# Pairing with a Strand, Filling a Groove: A Minibinder for a LytTR-Type Domain

Some protein surfaces ask for two kinds of chemistry at once. This one offers exposed β-strands, whose backbones want hydrogen-bonding partners, beside a groove lined with greasy side chains that want to be buried away from water. Around the rim sit charged groups, which reward the opposite charge and punish the same one. A good binder has to satisfy all three.

The target is an HTH LytTR-type domain-containing protein from Enterococcus; LytTR domains are best known as bacterial DNA-binding modules. The binder is a 76-residue minibinder with two strands and two helices. Every structure and outcome below was computed, not measured: these are plausible model predictions that no experiment has checked.

Target sequence: MRIKFGIDNHIAQDTVKVTAHSSCEKTWGRIKEAILTTEQTIVVIDAKTNKKVSRLLSDVSSIESKEQMCHVVFTSNERYLLAVRLKIVEKQFTSYGFVRINISTLVNRSFIKAFRSTDNARVEIEMKNGSKFIVNRHYVKKFKEMWV

Starting binder: DPVTLIVQFGGFVVELPFPSKNDANIFIKEAKEFVKKMEEEEDEGETSMSKLVELMTFIMKTHRRIVEEAKLRAQQ

In the starting model, binder strand 1 paired with the target's first strand and binder strand 2 paired with the strand around Lys17 to Thr19. Helix 1 leaned on the target's Ile3 and Phe5, while helix 2 lay along the groove near Ile31 and Ile35. Each candidate below changed the best design so far.

## 1. Gly45Lys and Met49Leu

Gly45, in the loop between the helices, only grazed the target's Lys113 and Ala114. Met49, early in helix 2, rested against the target's Thr27 and Arg30.

With Gly45Lys and Met49Leu made, the binder was predicted to bind the target better, and this candidate became the best design so far. Lys45 now also came near the target's Glu126, and Leu49 kept Met49's neighbors. Nearby, the binder's Glu46 gained a salt bridge with the target's Lys128. That pairing of opposite charges may have helped, though the two mutations can't be credited separately.

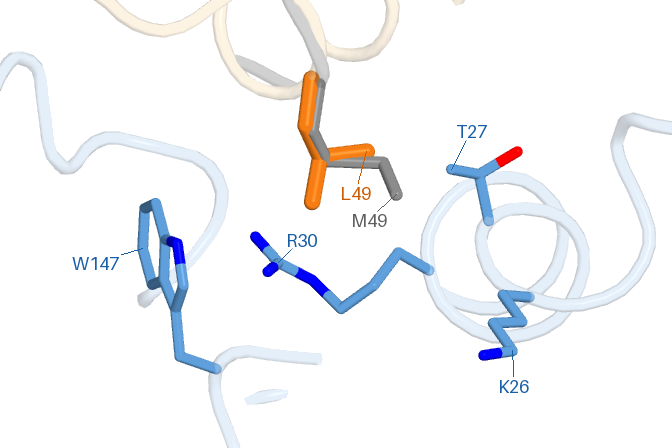
Met49Leu in the binder, with the old side chain in gray, the new one in orange, and the target's Lys26, Thr27, Arg30 and Trp147 in blue. Only one of the repeated predictions is pictured each time, with dashes for its possible hydrogen bonds; the discussion ignores those that don't recur across predictions.

## 2. Val3His and Lys51Glu

Val3, on strand 1, sat against the target's Ile7. Lys51, on helix 2, lightly touched the target's Met1.

Once Val3His and Lys51Glu were introduced, the modelled interaction between binder and target weakened, so the best design so far stayed in place. His3 only skimmed Ile7, and Glu51 touched Met1 no more than the lysine had. The Glu46 salt bridge with Lys128 also disappeared. Histidine is larger and more polar than valine, which may suit the spot beside Ile7 poorly.

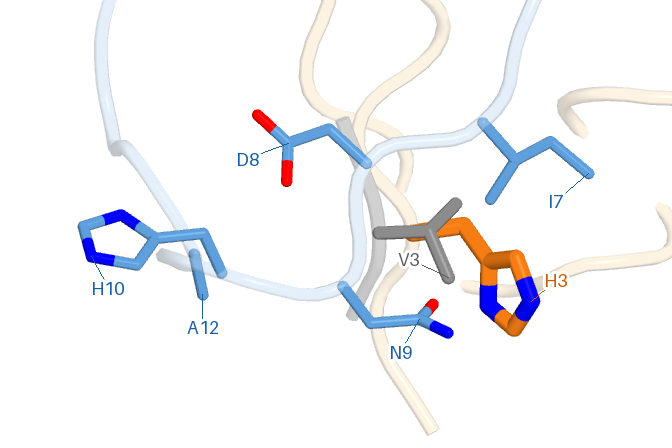
Val3His in the binder, shown with the target's Ile7, Asp8, Asn9, His10 and Ala12.

## 3. Val3Tyr, Glu39Trp and Lys51Ile

Val3 again started against the target's Ile7, and Lys51 near Met1. Glu39, on helix 1, used its side chain to hydrogen-bond to the backbone of Met1.

Val3Tyr, Glu39Trp and Lys51Ile, binder against the target: a predicted regression from the best design so far, which was kept. Tyr3 still met Ile7, while Trp39 and Ile51 both settled against Met1. Elsewhere, the binder's Val7 lost its contact with the target's Ile3, and Asp43 lost its packing against Lys113. The two bulky new rings may have disturbed their surroundings, but the trial doesn't show which mutation did the harm.

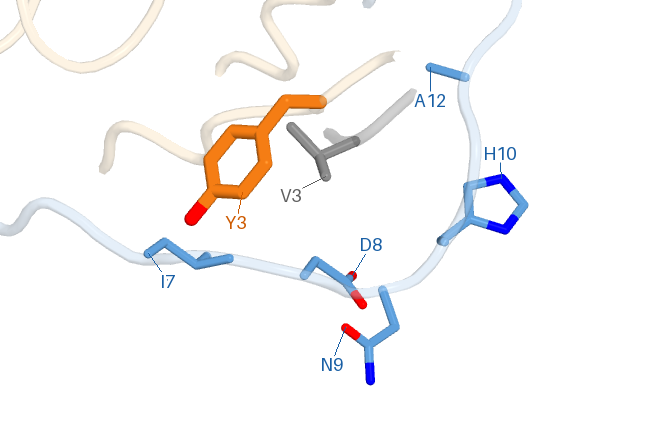
Val3Tyr in the binder, shown with the target's Ile7, Asp8, Asn9, His10 and Ala12.

## 4. Gln8Asn and Phe12Asn

Gln8, on strand 1, paired backbone to backbone with the target's Lys4. Phe12, at the start of strand 2, filled a pocket formed by the target's Ala20, Cys24, Trp28 and Ile31.

For Gln8Asn with Phe12Asn, predicted binding to the target was lower, and the best design so far was unchanged. Asn8 kept the backbone pairing. Asn12 merely skimmed Thr19, Ala20, Trp28 and Ile31. A likely reason is that asparagine is too small and too polar to replace an aromatic ring in this pocket.

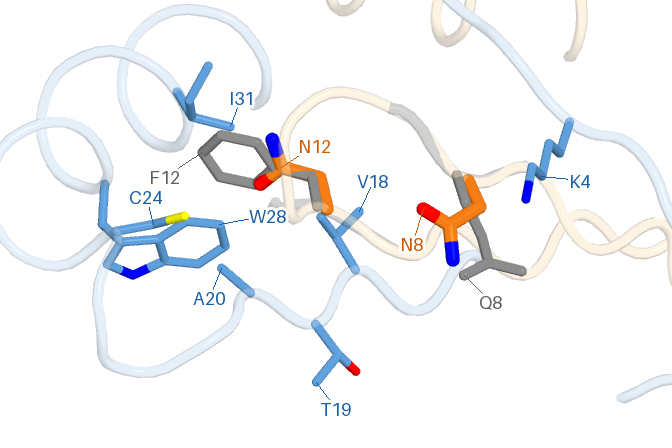
Phe12Asn and Gln8Asn in the binder, shown with the target's Lys4, Val18, Thr19, Ala20, Cys24, Trp28 and Ile31.

## 5. Lys32Asp and Val35Ala

Both positions are on helix 1. Lys32 lay along the target's Phe5, and Val35 nestled against Ile3.

Consider Lys32Asp and Val35Ala together, a pair predicted to leave binding about where it was; the best design so far was retained. Asp32 and Ala35 kept only slight contact with Phe5 and Ile3, and the binder's Val7 drew away from Ile3 as well. Perhaps this packing contributed little, or the two mutations had opposing effects that canceled.

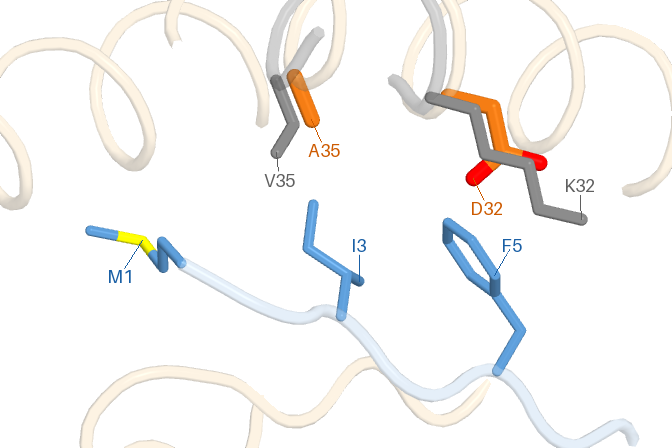
Val35Ala and Lys32Asp in the binder, shown with the target's Met1, Ile3 and Phe5.

## 6. Phe9Ile and Ala24Val

Phe9, at the end of strand 1, covered the target's Met1 and Ile3. Ala24, on helix 1, just reached Ile7.

With Phe9Ile and Ala24Val made, the binder was expected to bind the target about equally well, so the best design so far did not change. Ile9 lost steady contact with the target, while Val24 found Phe5 and the binder's Leu52 gained Ile31. Several helix 1 and strand 1 contacts faded. The new greasy contacts may have offset the lost ones.

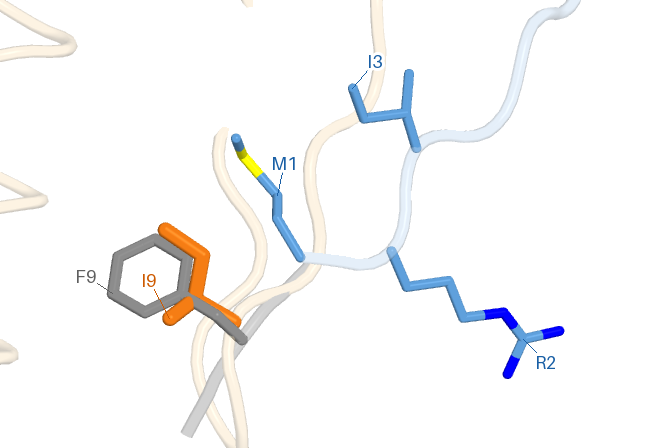
Phe9Ile in the binder, shown with the target's Met1, Arg2 and Ile3.

## 7. Gln8Asn and Glu39Ala

Gln8 was still paired through its backbone with the target's Lys4, and Glu39's side chain still hydrogen-bonded to the backbone of Met1.

Once Gln8Asn and Glu39Ala were introduced, the predicted interaction between this binder and the target persisted nearly unaltered, and the best design so far stood. Asn8 preserved the strand pairing, while Ala39 had no steady contact at all. Position 8 seems to work mainly through its backbone, and the hydrogen bond from Glu39 probably added little.

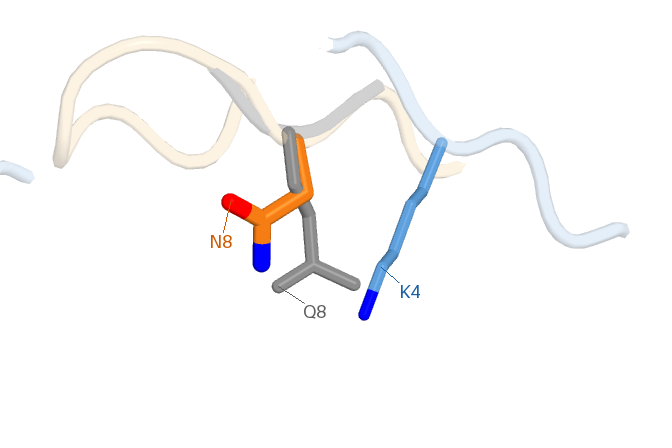
Gln8Asn in the binder, shown with the target's Lys4.

## 8. Phe12His, Ile28Asn and Leu49Ile

Phe12 occupied the pocket of Ala20, Cys24, Trp28 and Ile31. Ile28, on helix 1, pressed on the target's Phe5, and Leu49 on Thr27 and Arg30.

Phe12His, Ile28Asn and Leu49Ile, binder against the target: a predicted improvement, and the new best design so far. His12 met the same four pocket residues, and Ile49 kept both of its neighbors. Asn28 only grazed Phe5, and the binder's Val3 let go of Ile7. Histidine's aromatic ring may explain why the pocket stayed filled, but the contacts don't account for the gain itself.

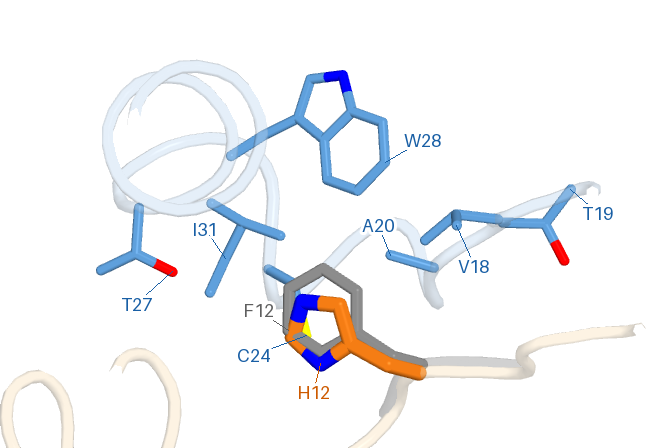
Phe12His in the binder, shown with the target's Val18, Thr19, Ala20, Cys24, Thr27, Trp28 and Ile31.

## 9. Leu5Phe and Met56Gln

Leu5, on strand 1, lay against the target's Gly6. Met56, midway along helix 2, reached into the groove between Ile31 and Ile35.

For Leu5Phe with Met56Gln, predicted binding to the target was far lower, and the best design so far was kept. The model could no longer place the binder reliably, so there are no new contacts to interpret. Glutamine's polar end is a poor match for two isoleucines, which may be part of the cause, but Leu5Phe was not tested apart from it.

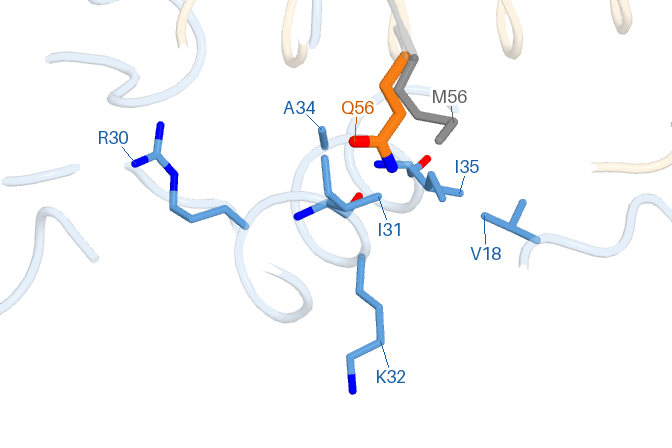
Met56Gln laid onto the earlier design's pose, shown with the target's Val18, Arg30, Ile31, Lys32, Ala34 and Ile35.

## 10. His12Phe and Lys45Gly

His12 filled the pocket by Trp28. Lys45, in the loop, by now formed a salt bridge with the target's Glu126.

Consider His12Phe with Lys45Gly, a pair predicted to worsen binding; the best design so far held. Phe12 touched the same four target residues as His12. Gly45 had no side chain to offer Glu126 and only skimmed Lys113. The lost salt bridge is a plausible reason, though the return to phenylalanine may also have contributed.

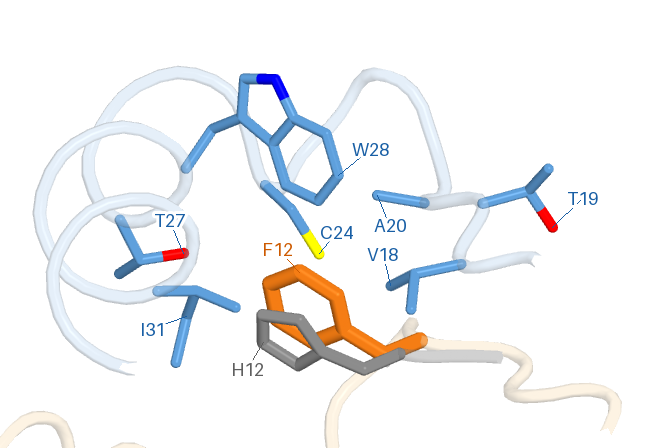
His12Phe in the binder, shown with the target's Val18, Thr19, Ala20, Cys24, Thr27, Trp28 and Ile31.

## 11. Glu54Gly and Met60Gly

Both positions are on helix 2. Glu54 formed a salt bridge with the target's Lys128, and Met60 covered Val16, Ile35 and Thr38.

With Glu54Gly and Met60Gly made, the binder was predicted to bind the target far worse, so the best design so far remained. Again the model found no dependable placement. Glycine removes both side chains, and it also tends to loosen helices, so either effect could be responsible.

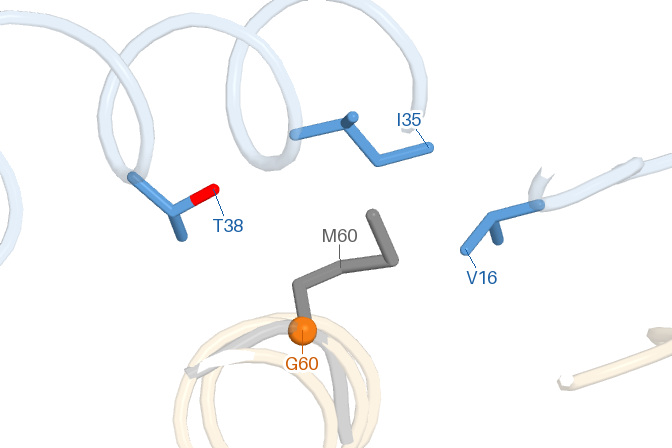
Met60Gly laid onto the earlier design's pose, shown with the target's Val16, Ile35 and Thr38.

## 12. Pro2Phe, Leu16Val and Lys32Glu

Pro2, near the binder's start, brushed the target's Gln13. Leu16, on strand 2, sat on the target's Val16, and Lys32 on Phe5.

Once Pro2Phe, Leu16Val and Lys32Glu were introduced, the modelled interaction between binder and target weakened, leaving the best design so far in place. Phe2 gained fuller contact with Gln13, and Glu32 stayed on Phe5. The binder's new Val16 hardly met the target's Val16, and Thr57 lost Thr38. The shorter valine may have buried too little surface, but the three mutations were never separated.

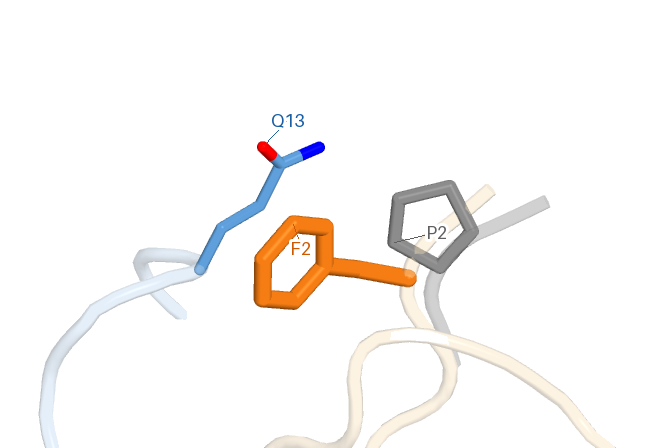
Pro2Phe in the binder, shown with the target's Gln13.

## 13. Glu15Met and Glu46Tyr

Glu15, on strand 2, paired through its backbone with the target's Lys17 and also lay against Ile11 and Lys17. Glu46, in the loop, leaned on Lys113.

Glu15Met and Glu46Tyr, binder against the target: a predicted regression from the best design so far, which was retained. Met15 kept every contact of Glu15, while Tyr46 moved over to Lys128. The binder lost the Lys45 salt bridge with Glu126 and the Ser50 hydrogen bond to Lys128. Both mutations also removed a negative charge near target lysines, a likely disadvantage.

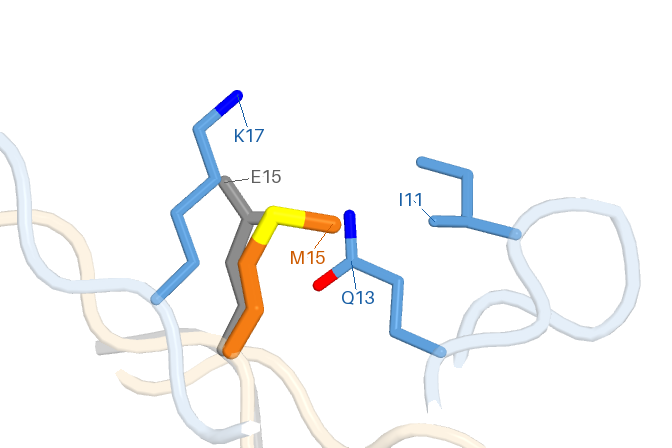
Glu15Met in the binder, shown with the target's Ile11, Gln13 and Lys17.

## 14. Glu46Ser and Met56Phe

Glu46 rested on the target's Lys113, and Met56 on Ile31 and Ile35.

For Glu46Ser with Met56Phe, predicted binding to the target was far lower, and the best design so far stayed. Ser46 only skimmed Lys113. Phe56 touched Ile31, Ile35 and also Val18, but the binder's His12 lost Ile31 and Lys45 lost its salt bridge with Glu126. The larger ring may have crowded the groove, so that one more contact did not mean a better fit.

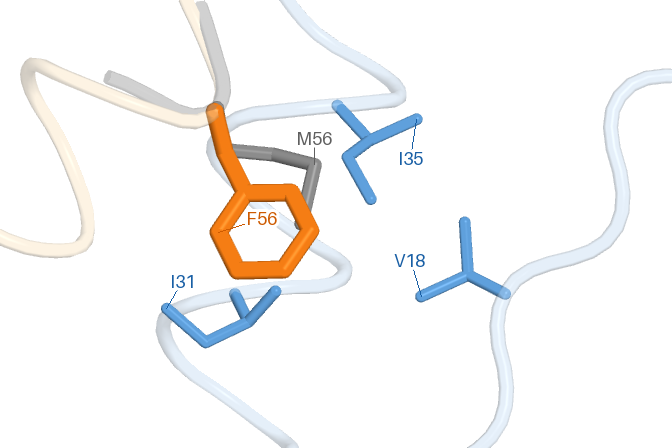
Met56Phe in the binder, shown with the target's Val18, Ile31 and Ile35.

## 15. His12Phe, Ile49Glu and Ser50Asp

His12 sat in its pocket, and Ile49 against the target's Thr27 and Arg30. Ser50, on helix 2, hydrogen-bonded to the backbone of Ile112 and to Lys128.

Consider His12Phe, Ile49Glu and Ser50Asp, a set predicted to worsen binding badly; the best design so far was unchanged. Phe12 kept the pocket contacts. Glu49 formed a salt bridge with Arg30, and Asp50 with Arg30 and Arg109. In exchange, the Ser50 hydrogen bonds vanished, as did the salt bridge between the binder's Asp43 and Lys113. The new charge pairs apparently didn't repay those losses.

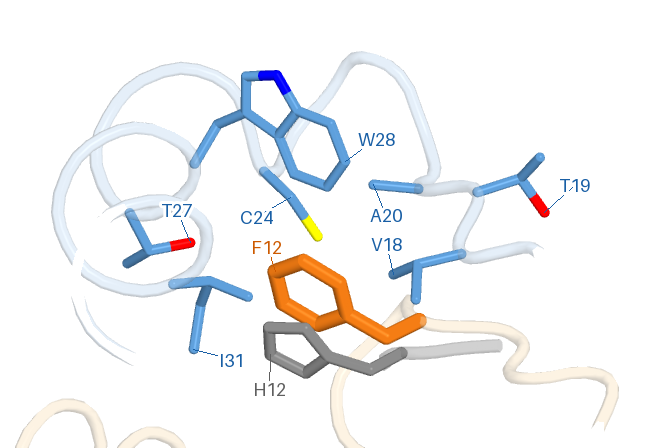
His12Phe in the binder, shown with the target's Val18, Thr19, Ala20, Cys24, Thr27, Trp28 and Ile31.

## 16. Val3Ala and Thr57Val

Val3 now only grazed the target's Ile7. Thr57, on helix 2, rested against Thr38.

With Val3Ala and Thr57Val made, the binder was predicted to bind the target better, and this candidate became the best design so far. Ala3 lightly touched Ile7 and Asn9, while Val57 kept Thr38 and added Ala34. The binder's Arg64 lost a hydrogen bond to Thr38. Valine is less polar than threonine, which probably suits Ala34, though Val3Ala may share the credit.

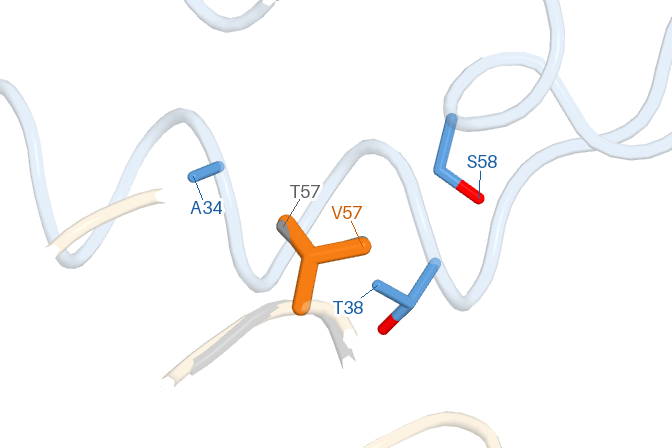
Thr57Val in the binder, shown with the target's Ala34, Thr38 and Ser58.

## 17. Val13Phe and Thr47Val

Val13, on strand 2, paired backbone to backbone with the target's Thr19. Thr47, in the loop, did the same with Lys113.

Once Val13Phe and Thr47Val were introduced, the predicted interaction between this binder and the target held about steady, and the best design so far was kept. Both backbone pairings survived, and Val47 also reached Trp147. These positions seem to act mostly through their backbones, which would explain why new side chains changed so little.

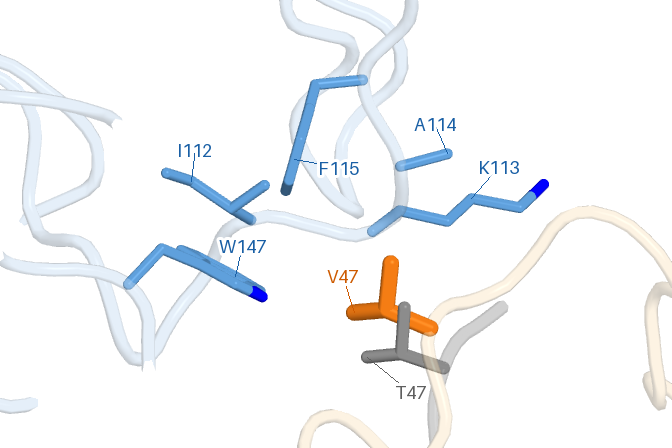
Thr47Val in the binder, shown with the target's Ile112, Lys113, Ala114, Phe115 and Trp147.

## The overall best

Candidate 16 finished as the overall best, predicted to bind far better than the starting design. It carries Val3Ala, Phe12His, Ile28Asn, Gly45Lys, Met49Ile and Thr57Val.

Final binder: DPATLIVQFGGHVVELPFPSKNDANIFNKEAKEFVKKMEEEEDEKETSISKLVELMVFIMKTHRRIVEEAKLRAQQ

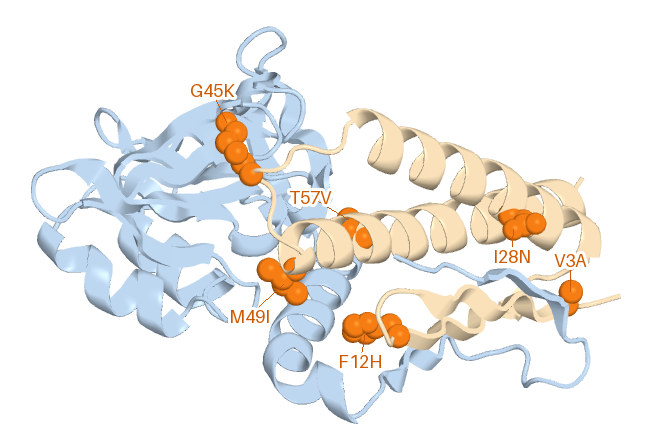
The whole final complex, with the target in pale blue, the binder in pale orange, and the side chains that differ from the start as orange spheres.

## What this target wants from a binder

The predictions favor a binder that keeps its strand pairing. Binder positions 4, 6, 8, 13 and 15 all pair through their backbones, and side-chain swaps at 8 and 13 cost little in the sets tried.

They favor an aromatic ring at position 12, in the pocket by the target's Trp28. Histidine arrived with a gain, phenylalanine returned only in losing sets, and asparagine fared poorly.

Along helix 2, they favor greasy side chains of the right size: isoleucine at 49, methionine at 56 and 60, and valine at 57. At 56, both a polar and a bulkier replacement came with large predicted losses, though always alongside another mutation.

At the rim, they favor acidic residues at 43, 46 and 54 facing the target's Lys113 and Lys128, lysine at 45 facing Glu126, and serine at 50 for its hydrogen bonds.

What to avoid, on these predictions, is glycine in helix 2, large side chains at position 3, and new charges at 49 and 50, even when they find partners. Most of these mutations were tested in groups, so each lesson is a lead to test, not a rule.